# Fitting a nanobody to a DUF2795 protein

The target is a DUF2795 domain-containing protein from Intrasporangiaceae, possibly just one domain of it, and the binder is a 118-residue nanobody. Every structure and outcome here comes from a prediction model, and none has been measured in the lab.

Target sequence: MSTPTVPRPDLDAGELSAPALQAQLAEYLSPAAFPATADELQASLIRRKAPARLLWRLAPLSPLRRYSSLAAVMQDLDPS

Starting nanobody: QVQLVESGGGLVQAGGSLRLSCAASRSNFIILRMGWYRQAPGKQRELVADISRSGSAAYADSVKGRFTIARDNAKNTAYLQMNSLKPEDTAVYYCNALLSGDDLFLLWGQGTQVTVSS

Predicted complex (target, then binder):
């Protein structure tokens, strides 16, 4: 009873290190994009025509949070 | 097929506590986020709390300071500790999980009733 929420766009992109991911996100999310909710960040990536793999990587962000900076985003994405 | 198994609901007096559990039946997927929603009669389903794979928790304003979410990644289980319960917390509580496999999947549990009597 499940449907895919976001198709996986690229297996290689799913293995980016946290610093590499942050650098790629920074190309599309300037400090002026913050503060922002997850939906607003996704919309900003779409408007800037970011690769789909970056949209996929933001899927785990919490709908309950308003992120103050890219650093705050990375804290929620940091896998253990 | 991955399933979410919820437990811990029931009847409790106001001021009491309950602990909900939500366990995923399989470990082959990475669980990126687990969370709890609730739906009271006549109201829209609302997100109560969620927790990232790294343990970063977030809460709805209505439950901050009273509810605590935690997860055990080795057991693919999330827990919701609900303290200082109020009659307005009465609802069906639903666990959900965002899983990573070939695609991203959002799974829902069947729900567990929490009833807080005055």
């Amino acid at each position: 009873m499940s449907t895919p929420t976001v198709p996986r766009p690229d297996l290689d992109a799913g293995e980016l290190s946290a610093p590499a991911l942050q650098a790629q996100l920074a190309e599309y999310l300037s400090p002026a994009a913050f503060p922002a909710t997850a939906d607003e960040l996704q919309a900003s990536l779409i408007r800037r025509k970011a690769p789909a793999r970056l949209l996929w990587r933001l899927a785990p962000l919490s709908p309950l949070r308003r992120y103050s900076s890219l650093a705050a985003v990375m804290q929620d994405l940091d896998p253990s | 097929q991955v399933q979410l198994v919820e437990s811990g609901g029931g009847l409790v007096q106001a001021g009491g506590s309950l602990r909900l559990s939500c366990a995923a039946s399989r470990s082959n997927f990475i669980i990126l986020r687990m969370g709890w929603y609730r739906q009271a009669p006549g109201k829209q389903r609302e997100l109560v709390a969620d927790i990232s794979r790294s343990g970063s928790a977030a809460y709805a304003d209505s439950v901050k300071g009273r509810f605590t979410i935690a997860r055990d990644n080795a057991k693919n289980t999330a827990y919701l500790q609900m303290n200082s319960l109020k009659p307005e917390d009465t609802a069906v509580y639903y666990c959900n999980a965002l899983l990573s496999g070939d695609d991203l999947f959002l799974l829902w549990g069947q729900g567990t009733q929490v009833t807080v009597s005055s």

Residues are numbered sequentially along each chain, not by an antibody scheme.

The starting design sits along the target's loop from Pro60 to Arg65. In CDR1, Leu32 and Arg33 rest on the target's Pro60, with Arg33 hydrogen bonding to the loop's backbone. Framework Leu47 covers the target's Pro63 and Leu64. In CDR2, Asp50 bonds to the target's Ser62, Ser56 to its Arg65 and Asp76, and Ala58 lies against its Leu64 and Arg65. CDR3 reaches the target's Trp56, Ala59 and N-terminal stretch.

Each design adds substitutions to the incumbent, the best design so far, and is compared with it.

## Design 1

Q: What do D50Q/R53Y/S56E/G101Q do to the starting design?

A: It ranks far worse, and the model cannot place it reliably. Gln50 lengthens the side chain that bonded to the target's Ser62, while Glu56 puts negative charge where serine bonded to the target's acidic Asp76. Either could be responsible.

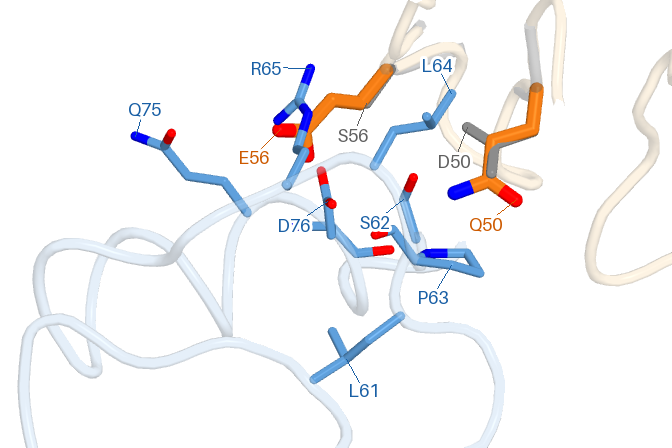
D50Q/S56E overlaid on the earlier pose near the target's Ser62, Arg65 and Asp76, with old side chains gray, new ones orange and target residues blue. Dashes in these pictures mark polar contacts in a single prediction; a bond that most other predictions lack is treated as absent in the text.

## Design 2

Q: How does L32T/D50F/S54R/L106Y fare?

A: Computed binding drops steeply, with no dependable pose. Phenylalanine cannot replace Asp50's hydrogen bond to the target's Ser62, and Thr32 offers less hydrophobic surface to the target's Pro60. With four changes, the cause stays open.

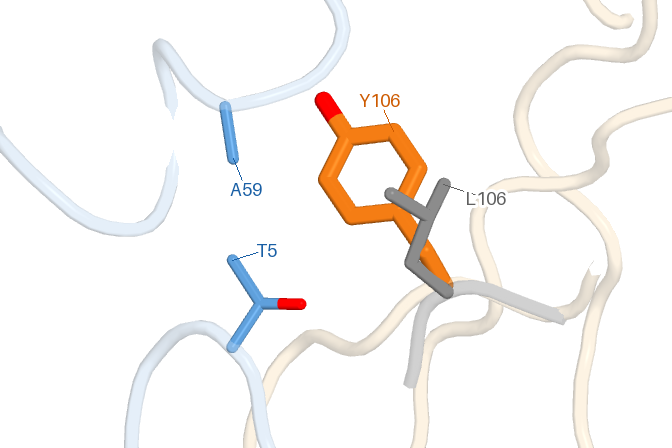
L106Y, laid onto the earlier pose, with the target's Thr5 and Ala59.

## Design 3

Q: What comes of S54K/D103M?

A: The modelled interface improves, making this the incumbent. Ser54 only grazed the target, whereas the long, positive Lys54 forms a salt bridge with the target's Asp78. The binder's Leu32 and Arg53 also pick up the target's Pro79. Met103 gives up aspartate's hold on the target's Pro7 and Arg8, so the gain plausibly comes from the C-terminal side.

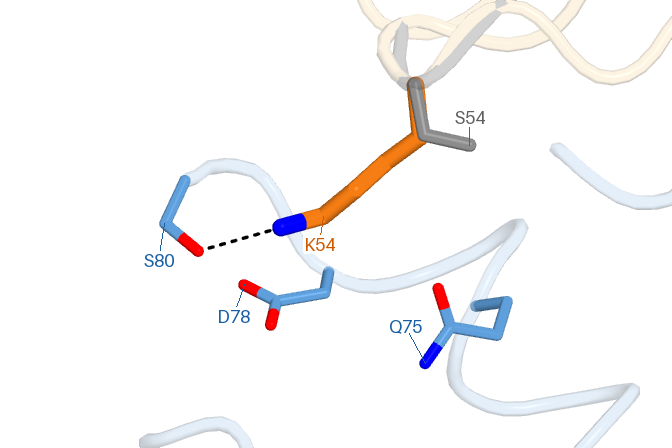
S54K by the target's Gln75, Asp78 and Ser80, with the old binder laid onto the new pose.

## Design 4

Q: Where does R33S/D50R land?

A: It is a much poorer predicted binder, lacking a trustworthy pose. Both residues that hydrogen bonded to the target's central loop change at once. Ser33 may be too short to reach the backbone, and Arg50 too large to fit beside the target's Ser62.

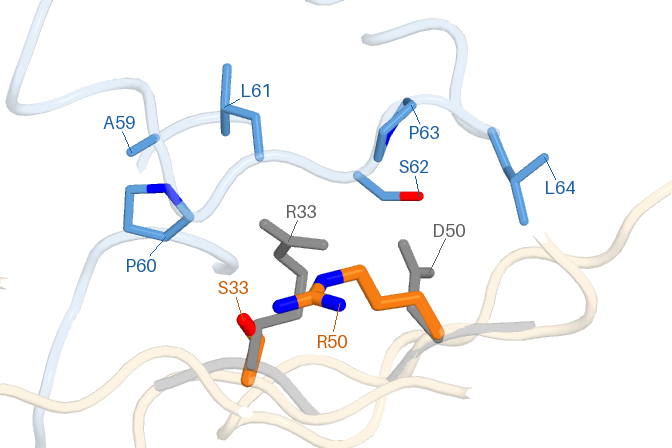
R33S/D50R overlaid on the earlier pose along the target's Ala59 to Leu64.

## Design 5

Q: What does S100R do on its own?

A: Computed binding holds level, so the incumbent stays. Ser100 in CDR3 had no consistent partner. Arginine pairs with the target's Asp78 and bonds to its Ser80 backbone, but also approaches its like-charged Arg57. Meanwhile the binder's Lys54 loses its own bridge to Asp78, so gains and losses seem to cancel.

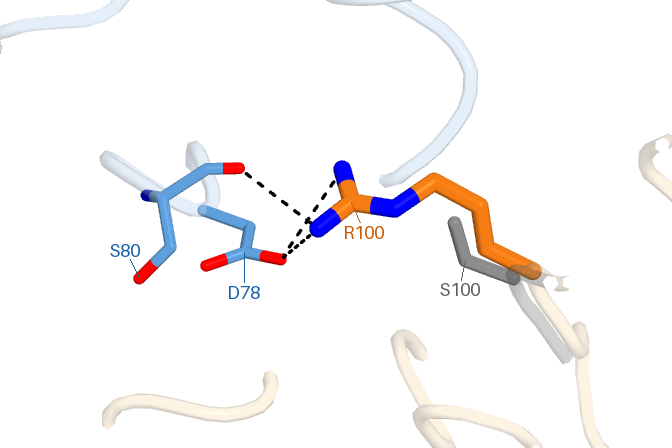
S100R with the target's Asp78 and Ser80, the old binder laid onto the new pose.

## Design 6

Q: How about S56N/G101L/D102G/L104Q?

A: This ranks better and is carried forward. Asn56 hydrogen bonds to the target's Asp76, where serine had been bonding to its Arg65, and an amide is a good donor for a carboxylate. Gln104 only brushes the target's Trp56, which leucine packed against, and positions 101 and 102 make no lasting contact. These contacts do not clearly explain the gain.

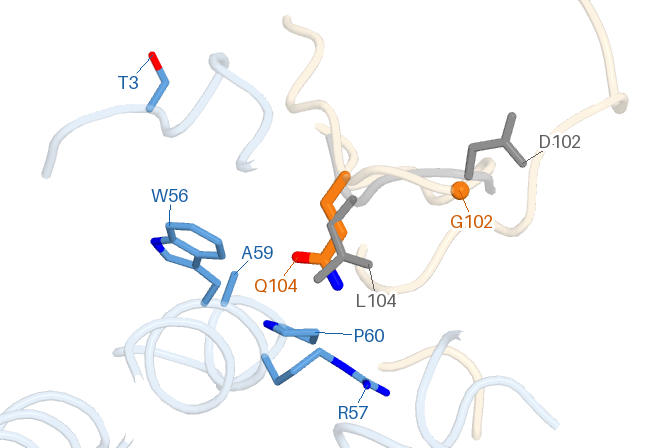
L104Q/D102G near the target's Trp56, Arg57, Ala59 and Pro60.

## Design 7

Q: What follows from R33F alone?

A: The modelled interface deteriorates badly, and no pose is convincing. Arg33 donated a hydrogen bond to the backbone of the target's Pro60. A rigid phenyl ring cannot do that, and it may also crowd the loop.

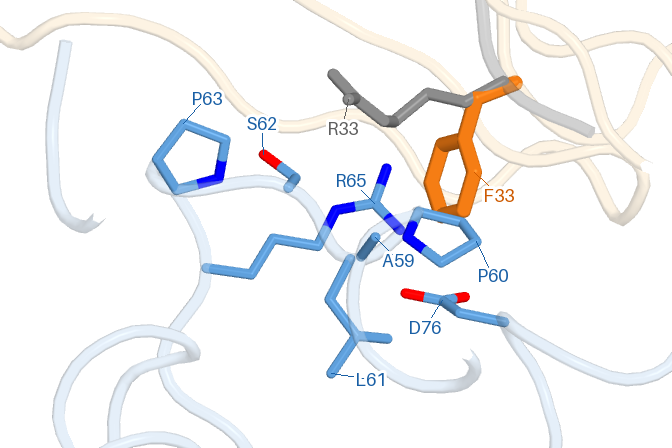
R33F beside the target's Ala59 to Pro63.

## Design 8

Q: What is the effect of A57P/L99I/S100R?

A: The ranking barely moves, and the incumbent is kept. Pro57 gains a backbone hydrogen bond to the target's Arg65, while Ile99 stays out of contact and Arg100 merely skims the target's Gly14. The binder's Ile30 and Leu32 let go of the target's Pro79, perhaps offsetting the new bond.

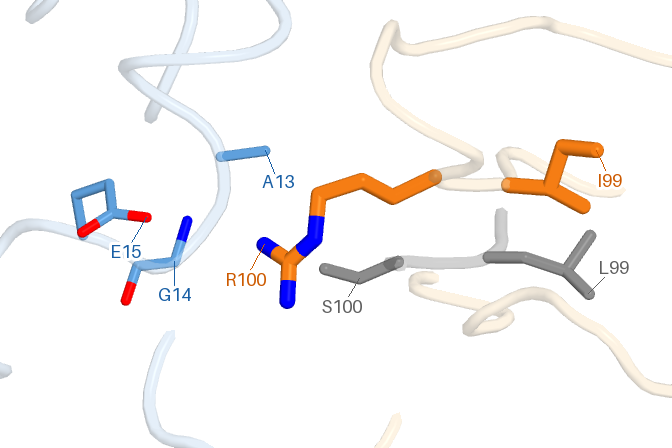
S100R/L99I near the target's Ala13, Gly14 and Glu15.

## Design 9

Q: How does R53Y/K54G/L99I/M103S compare?

A: Computed binding goes down. Tyr53 still lies on the target's Pro79 but lacks arginine's hydrogen bond to its backbone, and Gly54 has no side chain to meet the target's Asp78. Contacts at binder positions 99 and 103 are unchanged, which points to the CDR2 pair.

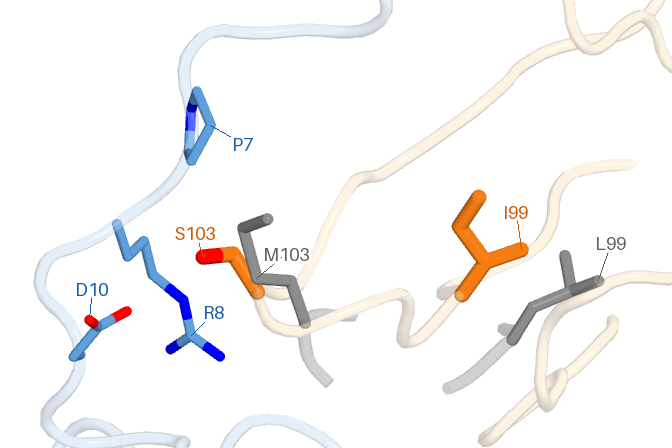
M103S/L99I near the target's Pro7, Arg8 and Asp10.

## Design 10

Q: What happens with L32F/S52D/S100Y?

A: The design ranks far worse, and its pose shifts. Ser52 sat against the target's Asp76. Aspartate there pairs with the target's Arg65 but faces Asp76's negative charge, a likely penalty. Phe32 keeps the target's Pro79 yet loses its Pro60, Tyr100 finds no partner, and the binder's Lys54 parts from the target's Asp78.

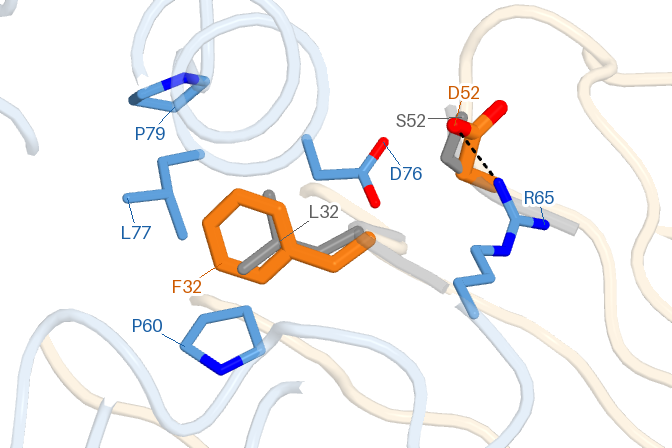
L32F/S52D among the target's Pro60, Arg65, Asp76 and Pro79.

## Design 11

Q: What do D50Y/N56S bring?

A: Predicted binding falls sharply, leaving no credible pose. The starting design docked with Ser56, so suspicion falls on Tyr50, whose ring probably does not fit where aspartate met the target's Ser62.

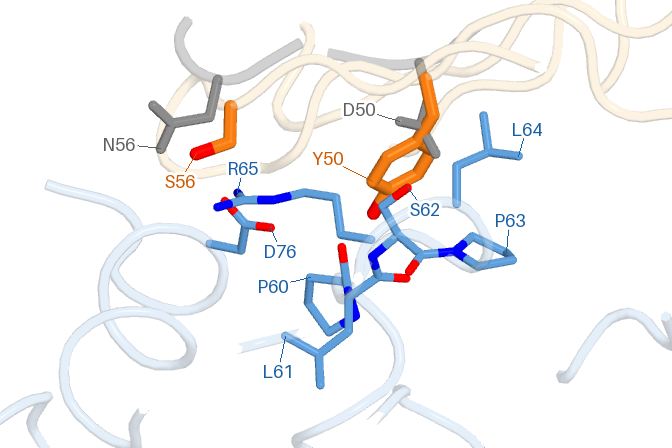
D50Y/N56S overlaid on the earlier pose near the target's Ser62, Arg65 and Asp76.

## Design 12

Q: How does L32W/D50S/Y59W perform?

A: It ranks about level with the incumbent, which stays. Ser50 preserves the hydrogen bond to the target's Ser62, suggesting that a small polar group matters more here than charge. Trp32 spreads over the target's Pro60 and Leu77 to Pro79, though the binder's Ile30 loses Pro79. Trp59, like the tyrosine before it, hardly reaches the target.

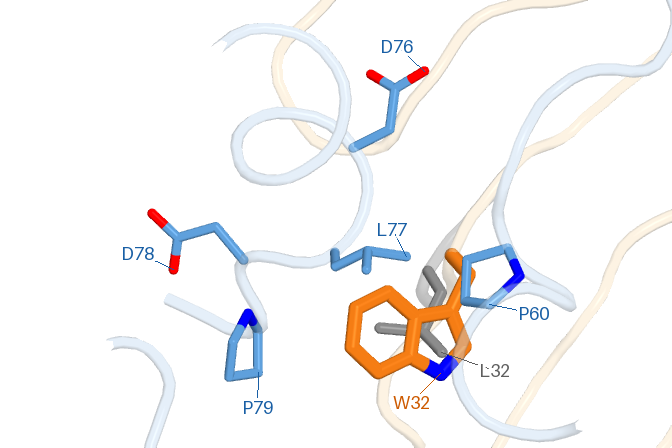
L32W with the target's Pro60 and Asp76 to Pro79.

## Design 13

Q: What results from L32V/S52R/K54Y/L106T?

A: This is a poorer predicted binder, with a shifted pose. Arg52 gains a salt bridge to the target's Asp76, but Tyr54 forfeits the one to its Asp78. The shorter Val32 no longer reaches the target's Pro79, and the binder's Ile30 and Arg53 lose their packing and hydrogen bond there. Thr106 stays out of contact. One new ion pair apparently cannot cover these losses.

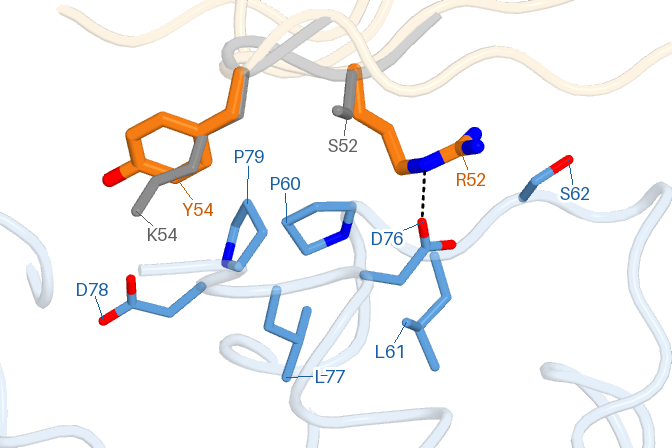
S52R/K54Y near the target's Asp76 to Pro79, with the old binder laid onto the new pose.

## Design 14

Q: What does L98V change?

A: Computed binding goes up, and this becomes the incumbent. Leucine touched the target's Ala59 and Pro60, while valine touches only Pro60. The smaller side chain may let its neighbours settle, since Gln104 now packs against Pro60 and Asn56 against the target's Arg65. Lys54's salt bridge disappears, so that bond seems dispensable.

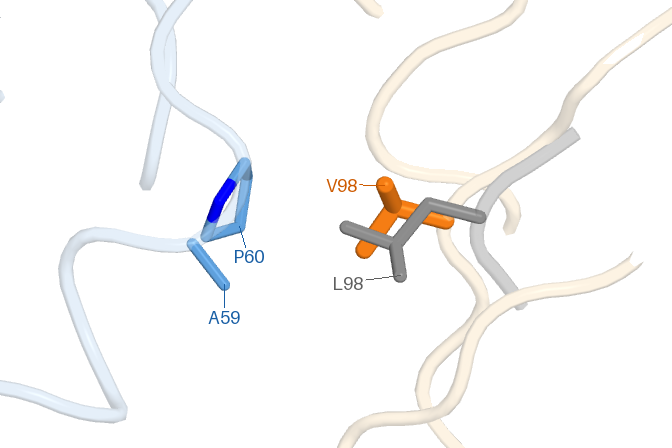
L98V next to the target's Ala59 and Pro60.

## Design 15

Q: Where does R33Y/D50E/N56L/Q104R rank?

A: It ranks far worse, and the model settles on no pose. Tyr33 brings another ring to the target's central loop, Glu50 lengthens the partner of its Ser62, and Leu56 cannot hydrogen bond. Arg104 puts positive charge where glutamine lay against the target's Arg57. Any of these could contribute.

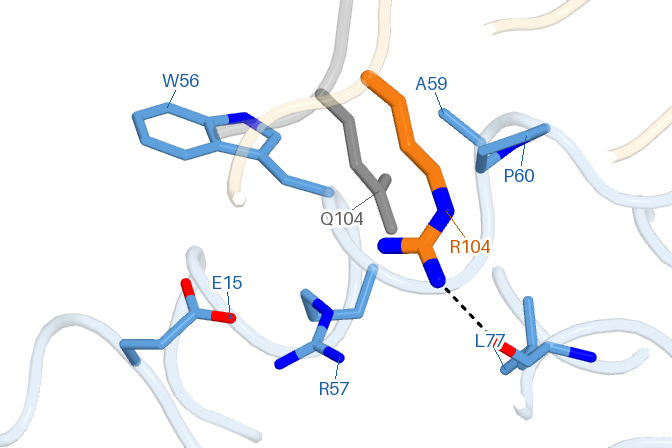
Q104R near the target's Trp56, Arg57 and Pro60.

## Design 16

Q: What is the outcome of R33N/S100T/G102A?

A: The modelled interface improves, and all three substitutions are kept. By now Arg33 was only skimming the target's loop. The compact Asn33 packs against the target's Pro60 and hydrogen bonds to its backbone, and Val98 gains contact with the target's Ala59. Thr100 and Ala102 hardly engage, making Asn33 the likeliest contributor, though it is not tested alone.

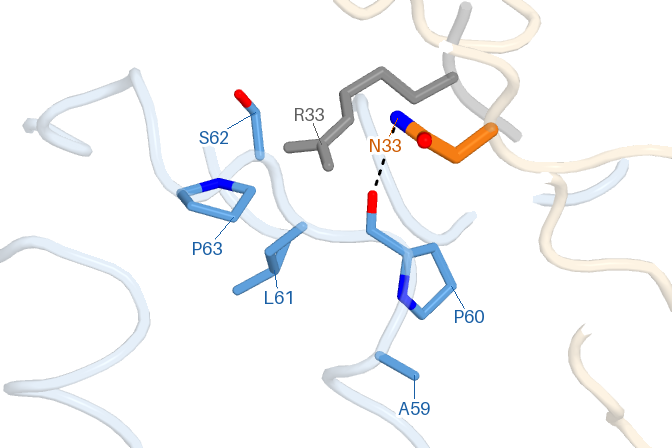
R33N along the target's Ala59 to Pro63.

## Design 17

Q: How do R53P/N56G/A58L play out?

A: Computed binding plunges, with no reliable pose. Pro53 cannot donate arginine's hydrogen bond to the target's Pro79, and Gly56 removes the amide that met its Arg65 and Asp76. Leu58 adds bulk where alanine already touched the target's Leu64 and Arg65.

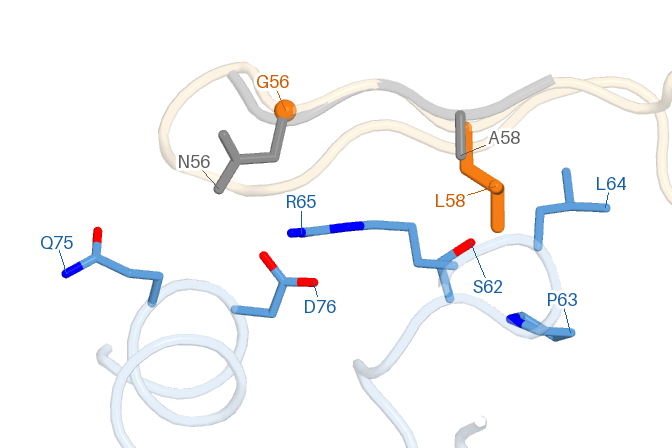
N56G/A58L overlaid on the earlier pose near the target's Leu64, Arg65 and Asp76.

## Design 18

Q: What does A58V do by itself?

A: It is a far poorer predicted binder. Valine keeps the target's Leu64 but loses its Arg65, and the binder's Ser52 and Asn56 both lose their hydrogen bonds to the target's Asp76. Two extra methyl groups seem enough to prop CDR2 away from the surface.

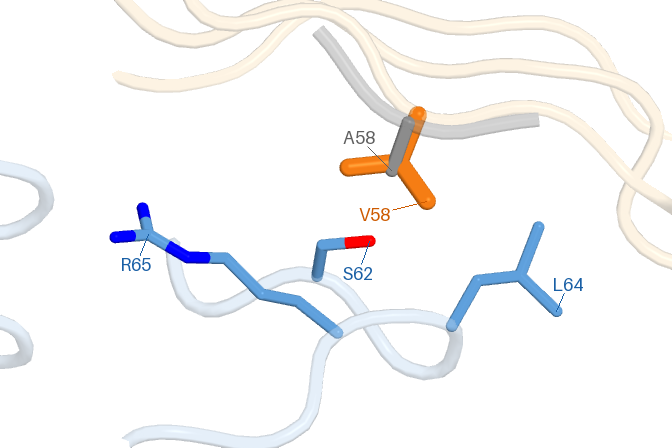
A58V beside the target's Ser62, Leu64 and Arg65.

## Design 19

Q: What about I30E/L106E?

A: The modelled interface deteriorates. Glu30 abandons the target's Pro79, and Glu106 trades the target's Trp56 for its Thr3. Both rings probably suit the original hydrophobic side chains better than charged ones.

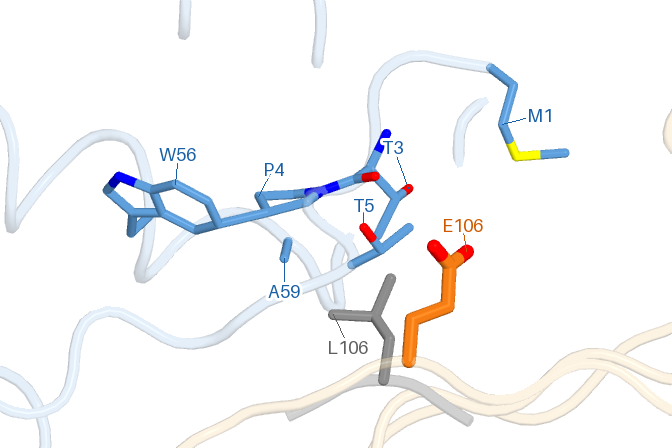
L106E near the target's Thr3, Thr5 and Trp56.

## What this target wants

The best is design 16, which ranks far better than the start and has a confidently predicted interface. It carries R33N/S54K/S56N/L98V/S100T/G101L/D102A/D103M/L104Q.

Final nanobody: QVQLVESGGGLVQAGGSLRLSCAASRSNFIILNMGWYRQAPGKQRELVADISRKGNAAYADSVKGRFTIARDNAKNTAYLQMNSLKPEDTAVYYCNAVLTLAMQFLLWGQGTQVTVSS

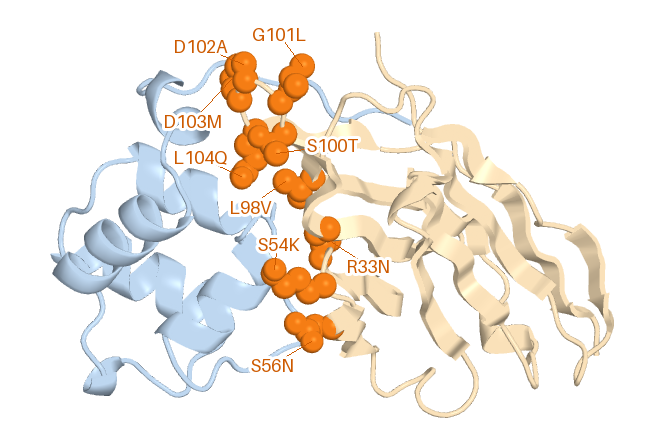
The final complex, with the target pale blue, the binder pale orange and side chains that differ from the start as orange spheres.

Along the target's central loop, the predictions favor compact side chains. The binder's Asn33 bonds to the backbone of the target's Pro60, aspartate or serine at 50 meets its Ser62, and Ala58 fits against its Leu64 and Arg65. At 98, valine outranks leucine.

Toward the target's C-terminus, they favor polar partners: neutral Ser52 and Asn56 for its Asp76, and Arg53 and Lys54 for the backbone of its Pro79 and Ser80. Hydrophobic binder residues complete the interface, with Ile30 and Leu32 on the target's Pro79, Leu47 on its Pro63 and Leu64, and Leu106 on its Trp56, which Gln104 also engages.

The clearest things to avoid are phenylalanine at 33 and extra bulk at 58. Designs with anything larger than aspartate at 50, or acids at 30, 52, 56 or 106, also rank worse, though always alongside other substitutions. An added salt bridge does not guarantee better predicted binding, and close fit appears to count for more.